Side-chain swaps in a nanobody against a demethylmenaquinone methyltransferase

The target was a Bacillota protein annotated as a demethylmenaquinone methyltransferase, possibly just one domain of it. The site combined a helical stretch near its N-terminus with nearby loops and strands. All structures and binding outcomes here came from computer prediction, and nothing was measured at the bench.

Target sequence: MAHKFNPEKKEKLDNSWRREVLPPKETLLEMGLKSGDIMADIGCGIGYFTTEAAKIVGESGRVYGLDILDEMLRETEEKAKRESISNIETLKTEEYDLKLDDESVTYAFTVNVVHEVEDKELFLREISRVLKAGGKLAVIDFEKREMDMGPPLGHRISIEEMEACLEAVGFKVVKKYSFSDVFYGLLSEK

Starting nanobody: QVQLQESGGGLVQAGGSLRLSCAASGRTWEIAAMGWFRQAPGKEREFVATILFFNGKTYYTDSVKGRFTISRDNAKNTVYLQMNSLKPDDTAVYYCAAEDAYGFRSSGYGGYAYWGQGTQVTVSS

Numbering runs sequentially along each chain and follows no antibody scheme. At the start, CDR2 lay against target W17, E20 and V21, CDR1 reached target G150, and CDR3 ran past target S16, R18 and H115. Each round was built on the best design so far and compared with it. Swapped residues are always the binder's.

1. L52F changed a CDR2 leucine that rested on target W17 and E20. Scoring suggested better binding, and the swap was kept. The phenylalanine held those contacts and also reached target N15 and S16, probably because a broad, flat ring covers more of this helix. Elsewhere, binder Y102 gained a backbone hydrogen bond to target N112, while binder R105 lost its salt bridge to target E116.

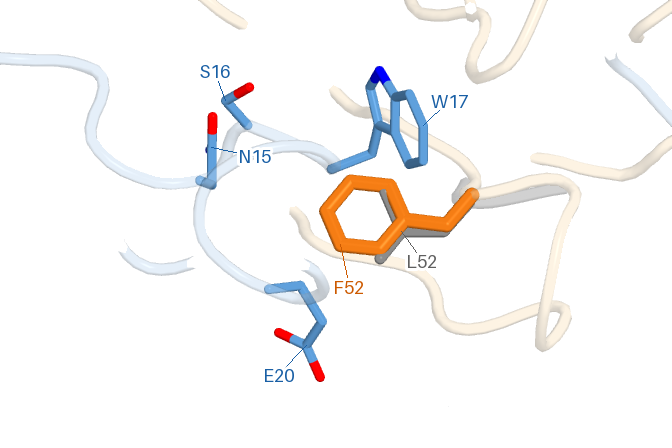
L52F beside target N15, S16, W17 and E20, with the old side chain gray, the new one orange and target residues blue, as in all the close-ups. Dashes in these pictures mark polar contacts in a single prediction; the text goes by what most predictions agree on, which may be fewer bonds.

2. F52E and Y109R replaced the ring covering target N15, S16, W17 and E20, and a CDR3 tyrosine lying on target F5. The pair was predicted to reduce affinity sharply and was dropped. The model could not place the binder reliably. A glutamate beside target E20 could plausibly be repelled, but Y109R may have contributed too.

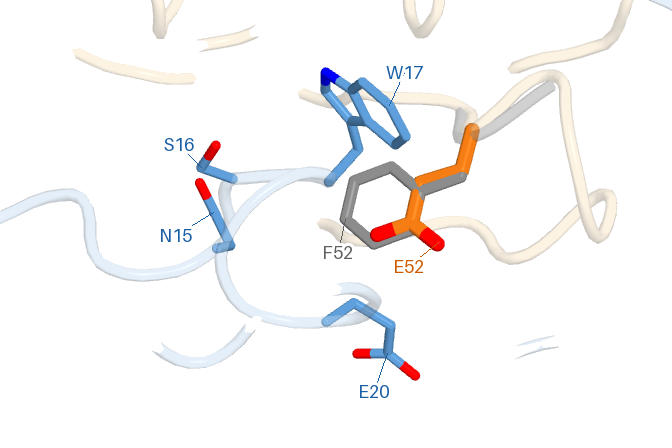
F52E near target N15, S16, W17 and E20, with the variant overlaid on the earlier design's pose.

3. F52L put leucine back against the same helix, and G111A enlarged a CDR3 glycine that grazed target R18. This seemed to hurt predicted binding, so F52 and G111 stayed. The binding pose was uncertain. Giving up the ring's coverage would fit round 1, though the alanine's share is unknown.

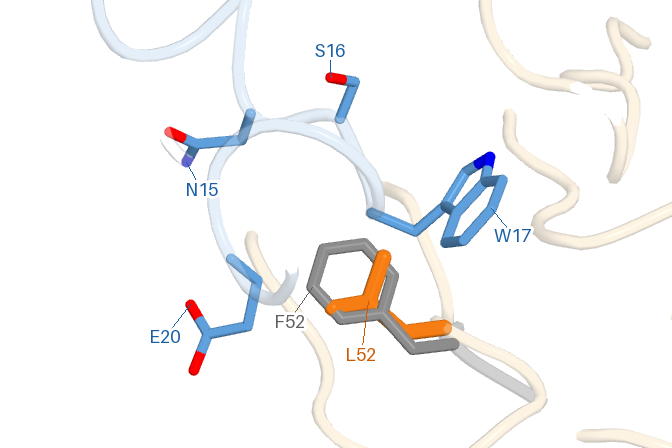
F52L with target N15, S16, W17 and E20.

4. E99V and S107E were both in CDR3. E99 had lain against target S16 and W17, hydrogen-bonding to S16 and the W17 backbone and forming a salt bridge with target R18, while S107 had no lasting contact. Scoring pointed to much poorer binding, and neither was kept. No dependable pose emerged. Valine cannot make glutamate's polar side-chain interactions, which makes it the likelier culprit, although it was never tried alone.

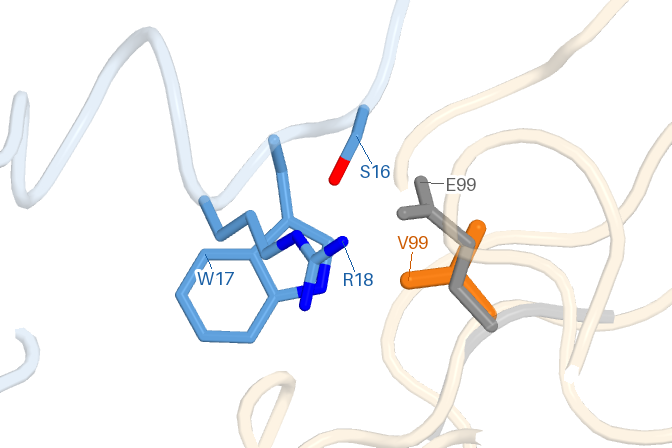
E99V with target S16, W17 and R18.

5. A33V enlarged a CDR1 alanine just touching target W17, and G110N replaced a CDR3 glycine that skimmed target F5, K10, S16 and R18. In the modelled complex this was a strongly affinity-reducing change, and it was discarded. The binder had no convincing placement. Either larger side chain may have crowded that version of the interface.

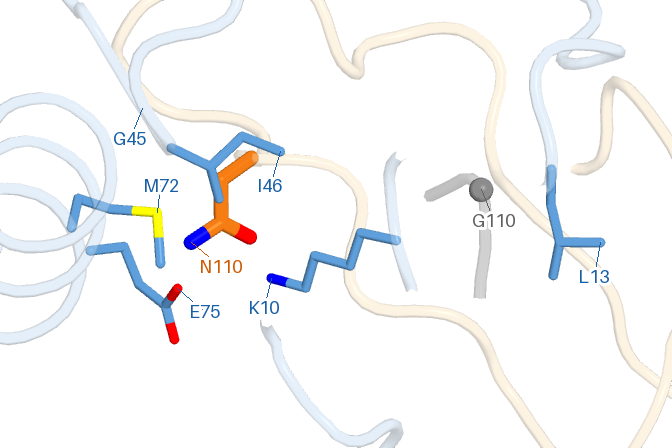
G110N overlaid on the earlier design's pose, with target K10, L13, G45, I46, M72 and E75.

6. W29Y and R105L changed a CDR1 tryptophan that lay on target G150, sharing a backbone-to-backbone hydrogen bond with it, and a CDR3 arginine that brushed target I46 and M72. They seemed not to matter for predicted binding and were not adopted. Y29 kept the hydrogen bond and leaned on target P152, while L105 made no consistent contact. A main-chain bond can survive a change of ring, which may explain the tolerance.

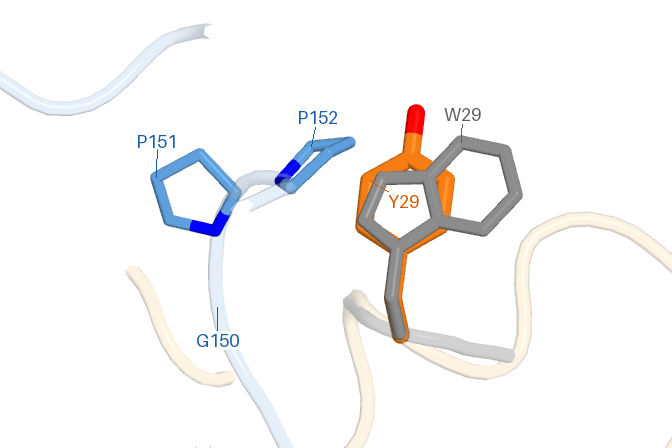
W29Y with target G150, P151 and P152.

7. F104L shrank a CDR3 residue that nestled against target R18, Y48, F49 and V111 and made a backbone hydrogen bond with target I46. Scoring suggested roughly unchanged binding, so F104 remained. Leucine only grazed target R18, G45 and I46. That so much packing could go at no clear cost suggests the ring was less important than it looked.

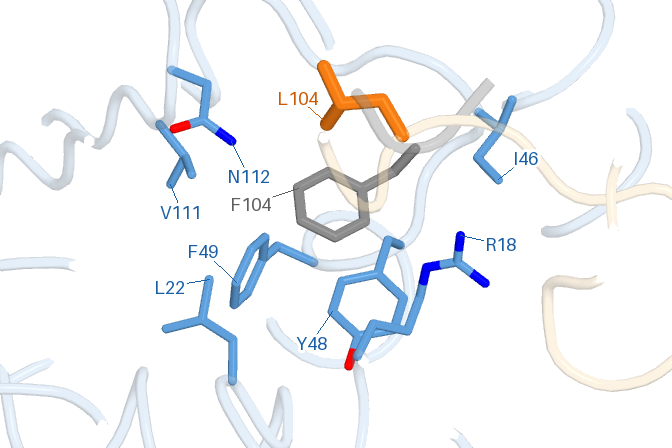
F104L with target R18, L22, I46, Y48, F49, V111 and N112.

8. F54M replaced a CDR2 ring seated on target V21, M149 and V182, and S107G trimmed a serine with no regular partner. The variant was predicted to lower affinity and was set aside. Its pose was unresolved. Flexible methionine may fill that hydrophobic patch less well than a rigid ring, or the extra glycine may have loosened CDR3.

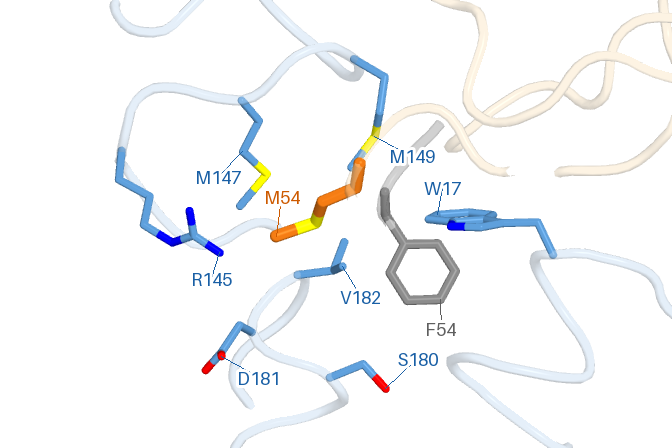
F54M with target W17, R145, M147, M149, S180, D181 and V182.

9. F52I, F54D, Y59W and S106T came together. F52 had covered the helix around target W17, and F54 the hydrophobic patch. Y59 had rested on target N15 and hydrogen-bonded to target E20, while S106 lightly touched target I46. The set seemed to hurt predicted binding badly and was rejected. No trustworthy pose was found. Charging the residue on the hydrophobic patch and removing the ring at 52 were both plausible causes.

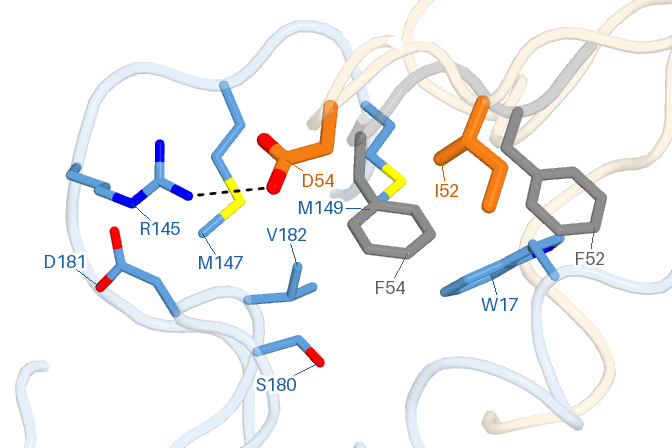
F54D and F52I with target W17, R145, M147, M149, S180, D181 and V182.

10. F52Y added a hydroxyl to the ring on target N15, S16, W17 and E20. Scoring indicated about the same binding, and phenylalanine stayed. Tyrosine packed against S16, W17 and E20 and hydrogen-bonded to the backbone of N15 and S16. Binder R105 regained its salt bridge to target E116, and binder Y102 lost its bond to target N112. The ring itself was apparently what counted, with no net benefit from the hydroxyl.

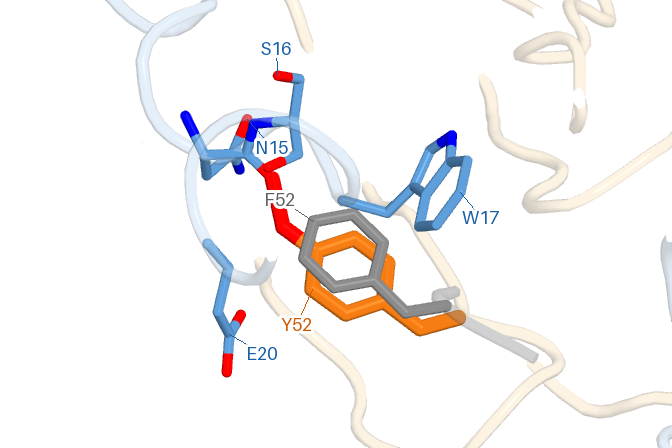
F52Y with target N15, S16, W17 and E20.

11. F52L and F104L put leucines in place of the ring on the target W17 helix and the ring against target R18, Y48, F49 and V111. The combination was computed to reduce affinity and was not kept. The model gave no firm pose. Since F104L alone had been neutral, losing F52 was the more likely cause, in line with round 1.

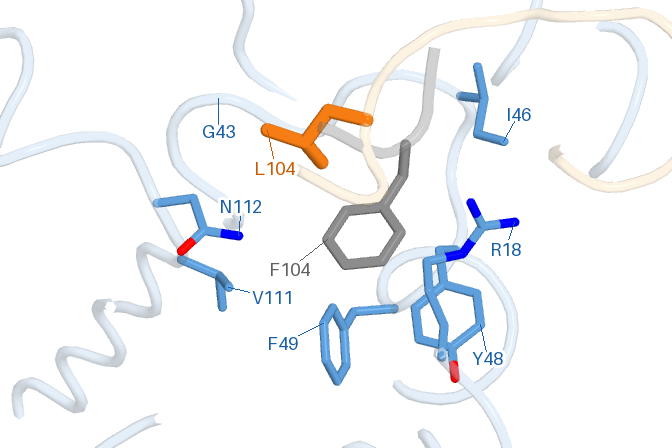
F104L with target R18, G43, I46, Y48, F49, V111 and N112.

12. A101V enlarged a CDR3 alanine resting on target M149, and R105S shortened the arginine that brushed target I46 and M72. The pair seemed to help predicted binding and was carried forward. V101 touched target F142 and G150 as well as M149, while S105 just grazed I46. The pose shifted: binder R45 settled on target F5, and binder Y102 lost its packing on target P151 and its bond to target N112. Fuller hydrophobic packing by valine is an attractive explanation, but the swaps were not separated.

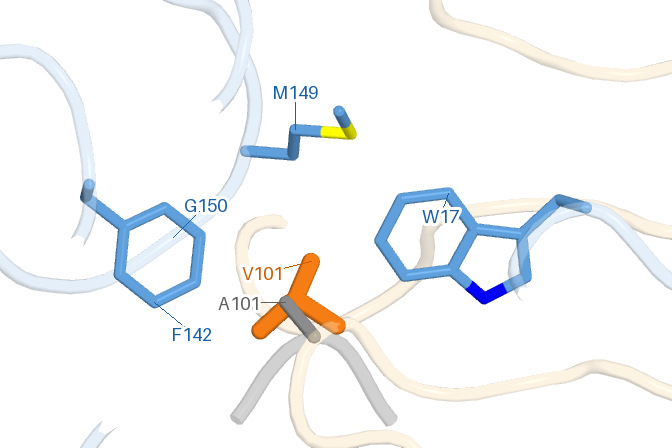
A101V with target W17, F142, M149 and G150.

13. K57Y replaced a CDR2 lysine salt-bridged to target E20, and G108Q changed a CDR3 glycine with no persistent contact. Scoring suggested little change in binding, so both were left out. Neither new side chain engaged the target steadily. The pose moved, bringing binder Y102 onto target F142 and P151 and taking binder R45 off target F5. The salt bridge was either dispensable or offset by that new packing.

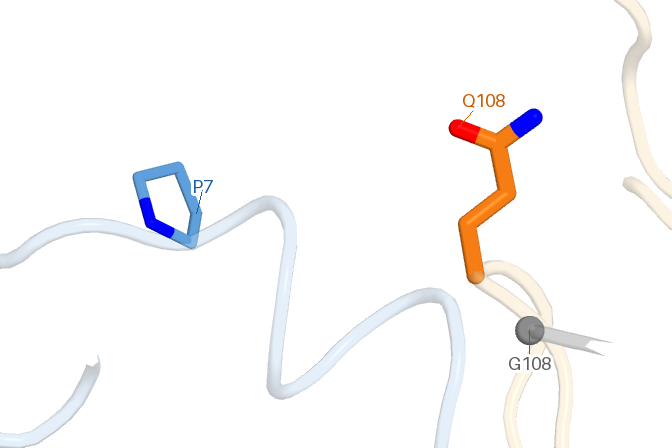
G108Q with target P7.

14. F104L, Y109D, G110M and Y112M all fell in CDR3. By then F104 only brushed target R18, I46 and M72, Y109 lay on target P7, and G110 and Y112 had no stable contacts. The modelled complex favored the set as affinity-enhancing, and it became the best design so far. L104 packed against target M72, D109 grazed target K4, M110 grazed K9, K10 and L13, and M112 grazed L13. The pose shifted again, with binder Y102 gaining packing on target N112 and binder R45 leaving target F5. Aspartate may suit this lysine-rich stretch, but the gain could equally reflect a reseated loop.

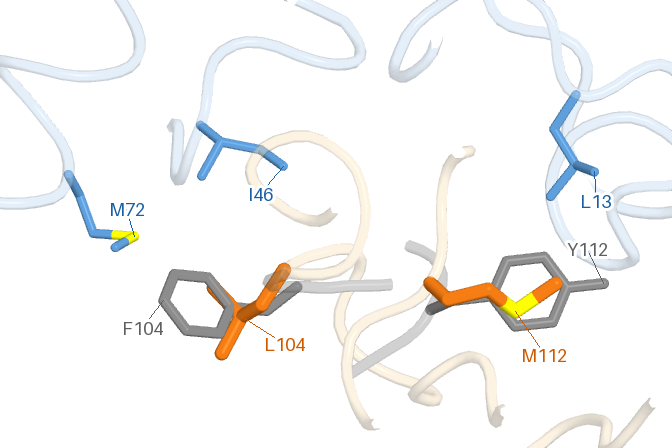
F104L and Y112M with target L13, I46 and M72.

15. E30R and M34T changed CDR1 residues that had no steady contact with the target. They seemed to help predicted binding and were both kept. The new side chains stayed clear of the target too. However, binder Y102 gained packing on target H115 and F142 and a hydrogen bond to H115, while binder L104 came off target M72. The effect was presumably indirect, and the contacts do not show how it arose.

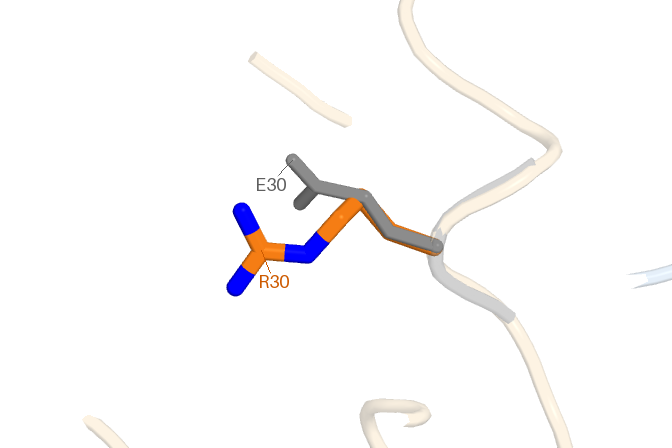
E30R, with no target residue near enough to be drawn.

16. F52M, K57D, Y59E and D109H changed the ring on target N15, S16, W17 and E20, the lysine paired with E20, the tyrosine touching N15 and hydrogen-bonded to E20, and an aspartate with no regular contact. Scoring suggested far poorer binding, and the set was dropped. The binder could not be positioned with confidence. Replacing E20's polar partners with acids probably created repulsion, and losing the ring may have added to it.

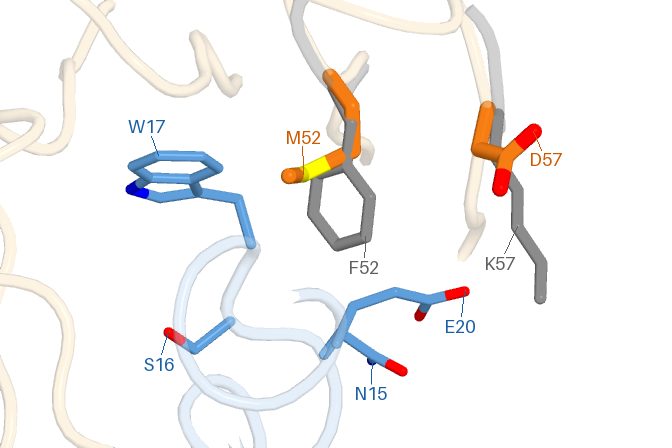
F52M and K57D overlaid on the earlier design's pose, with target N15, S16, W17 and E20.

The best design overall came from round 15 and carried E30R, M34T, L52F, A101V, F104L, R105S, Y109D, G110M and Y112M. It was predicted to bind far better than the start, with a confidently modelled interface.

Final nanobody: QVQLQESGGGLVQAGGSLRLSCAASGRTWRIAATGWFRQAPGKEREFVATIFFFNGKTYYTDSVKGRFTISRDNAKNTVYLQMNSLKPDDTAVYYCAAEDVYGLSSSGDMGMAYWGQGTQVTVSS

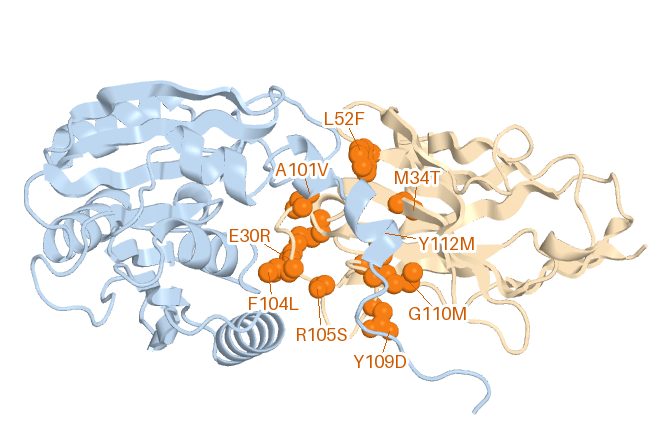
The whole final complex, with the target pale blue, the binder pale orange and side chains that differ from the start as orange spheres.

For this target, the predictions favor an aromatic ring at binder position 52, either phenylalanine or tyrosine, over the target helix around W17. That was the only gain traced to a single swap. They also favor keeping F54 on the hydrophobic patch of target V21, M149 and V182, and E99 against target S16 and W17, although both were changed only alongside other residues.

The final model was further supported by binder V101 on target M149 and G150, and by binder Y102, which packed on target N112, H115 and F142 and hydrogen-bonded to H115 and E116. Binder K57 and Y59 partnered target E20, binder R72 paired with target D148, and the backbones of binder W29 and D100 bonded to target G150 and W17. Positions 104 and 105 looked more forgiving, and 29 accepted another ring.

The predictions argue against non-aromatic residues at 52. With less certainty, since the evidence came from combined swaps, they also argue against acids facing target E20, charge on the patch under F54, and a hydrophobic side chain in place of E99.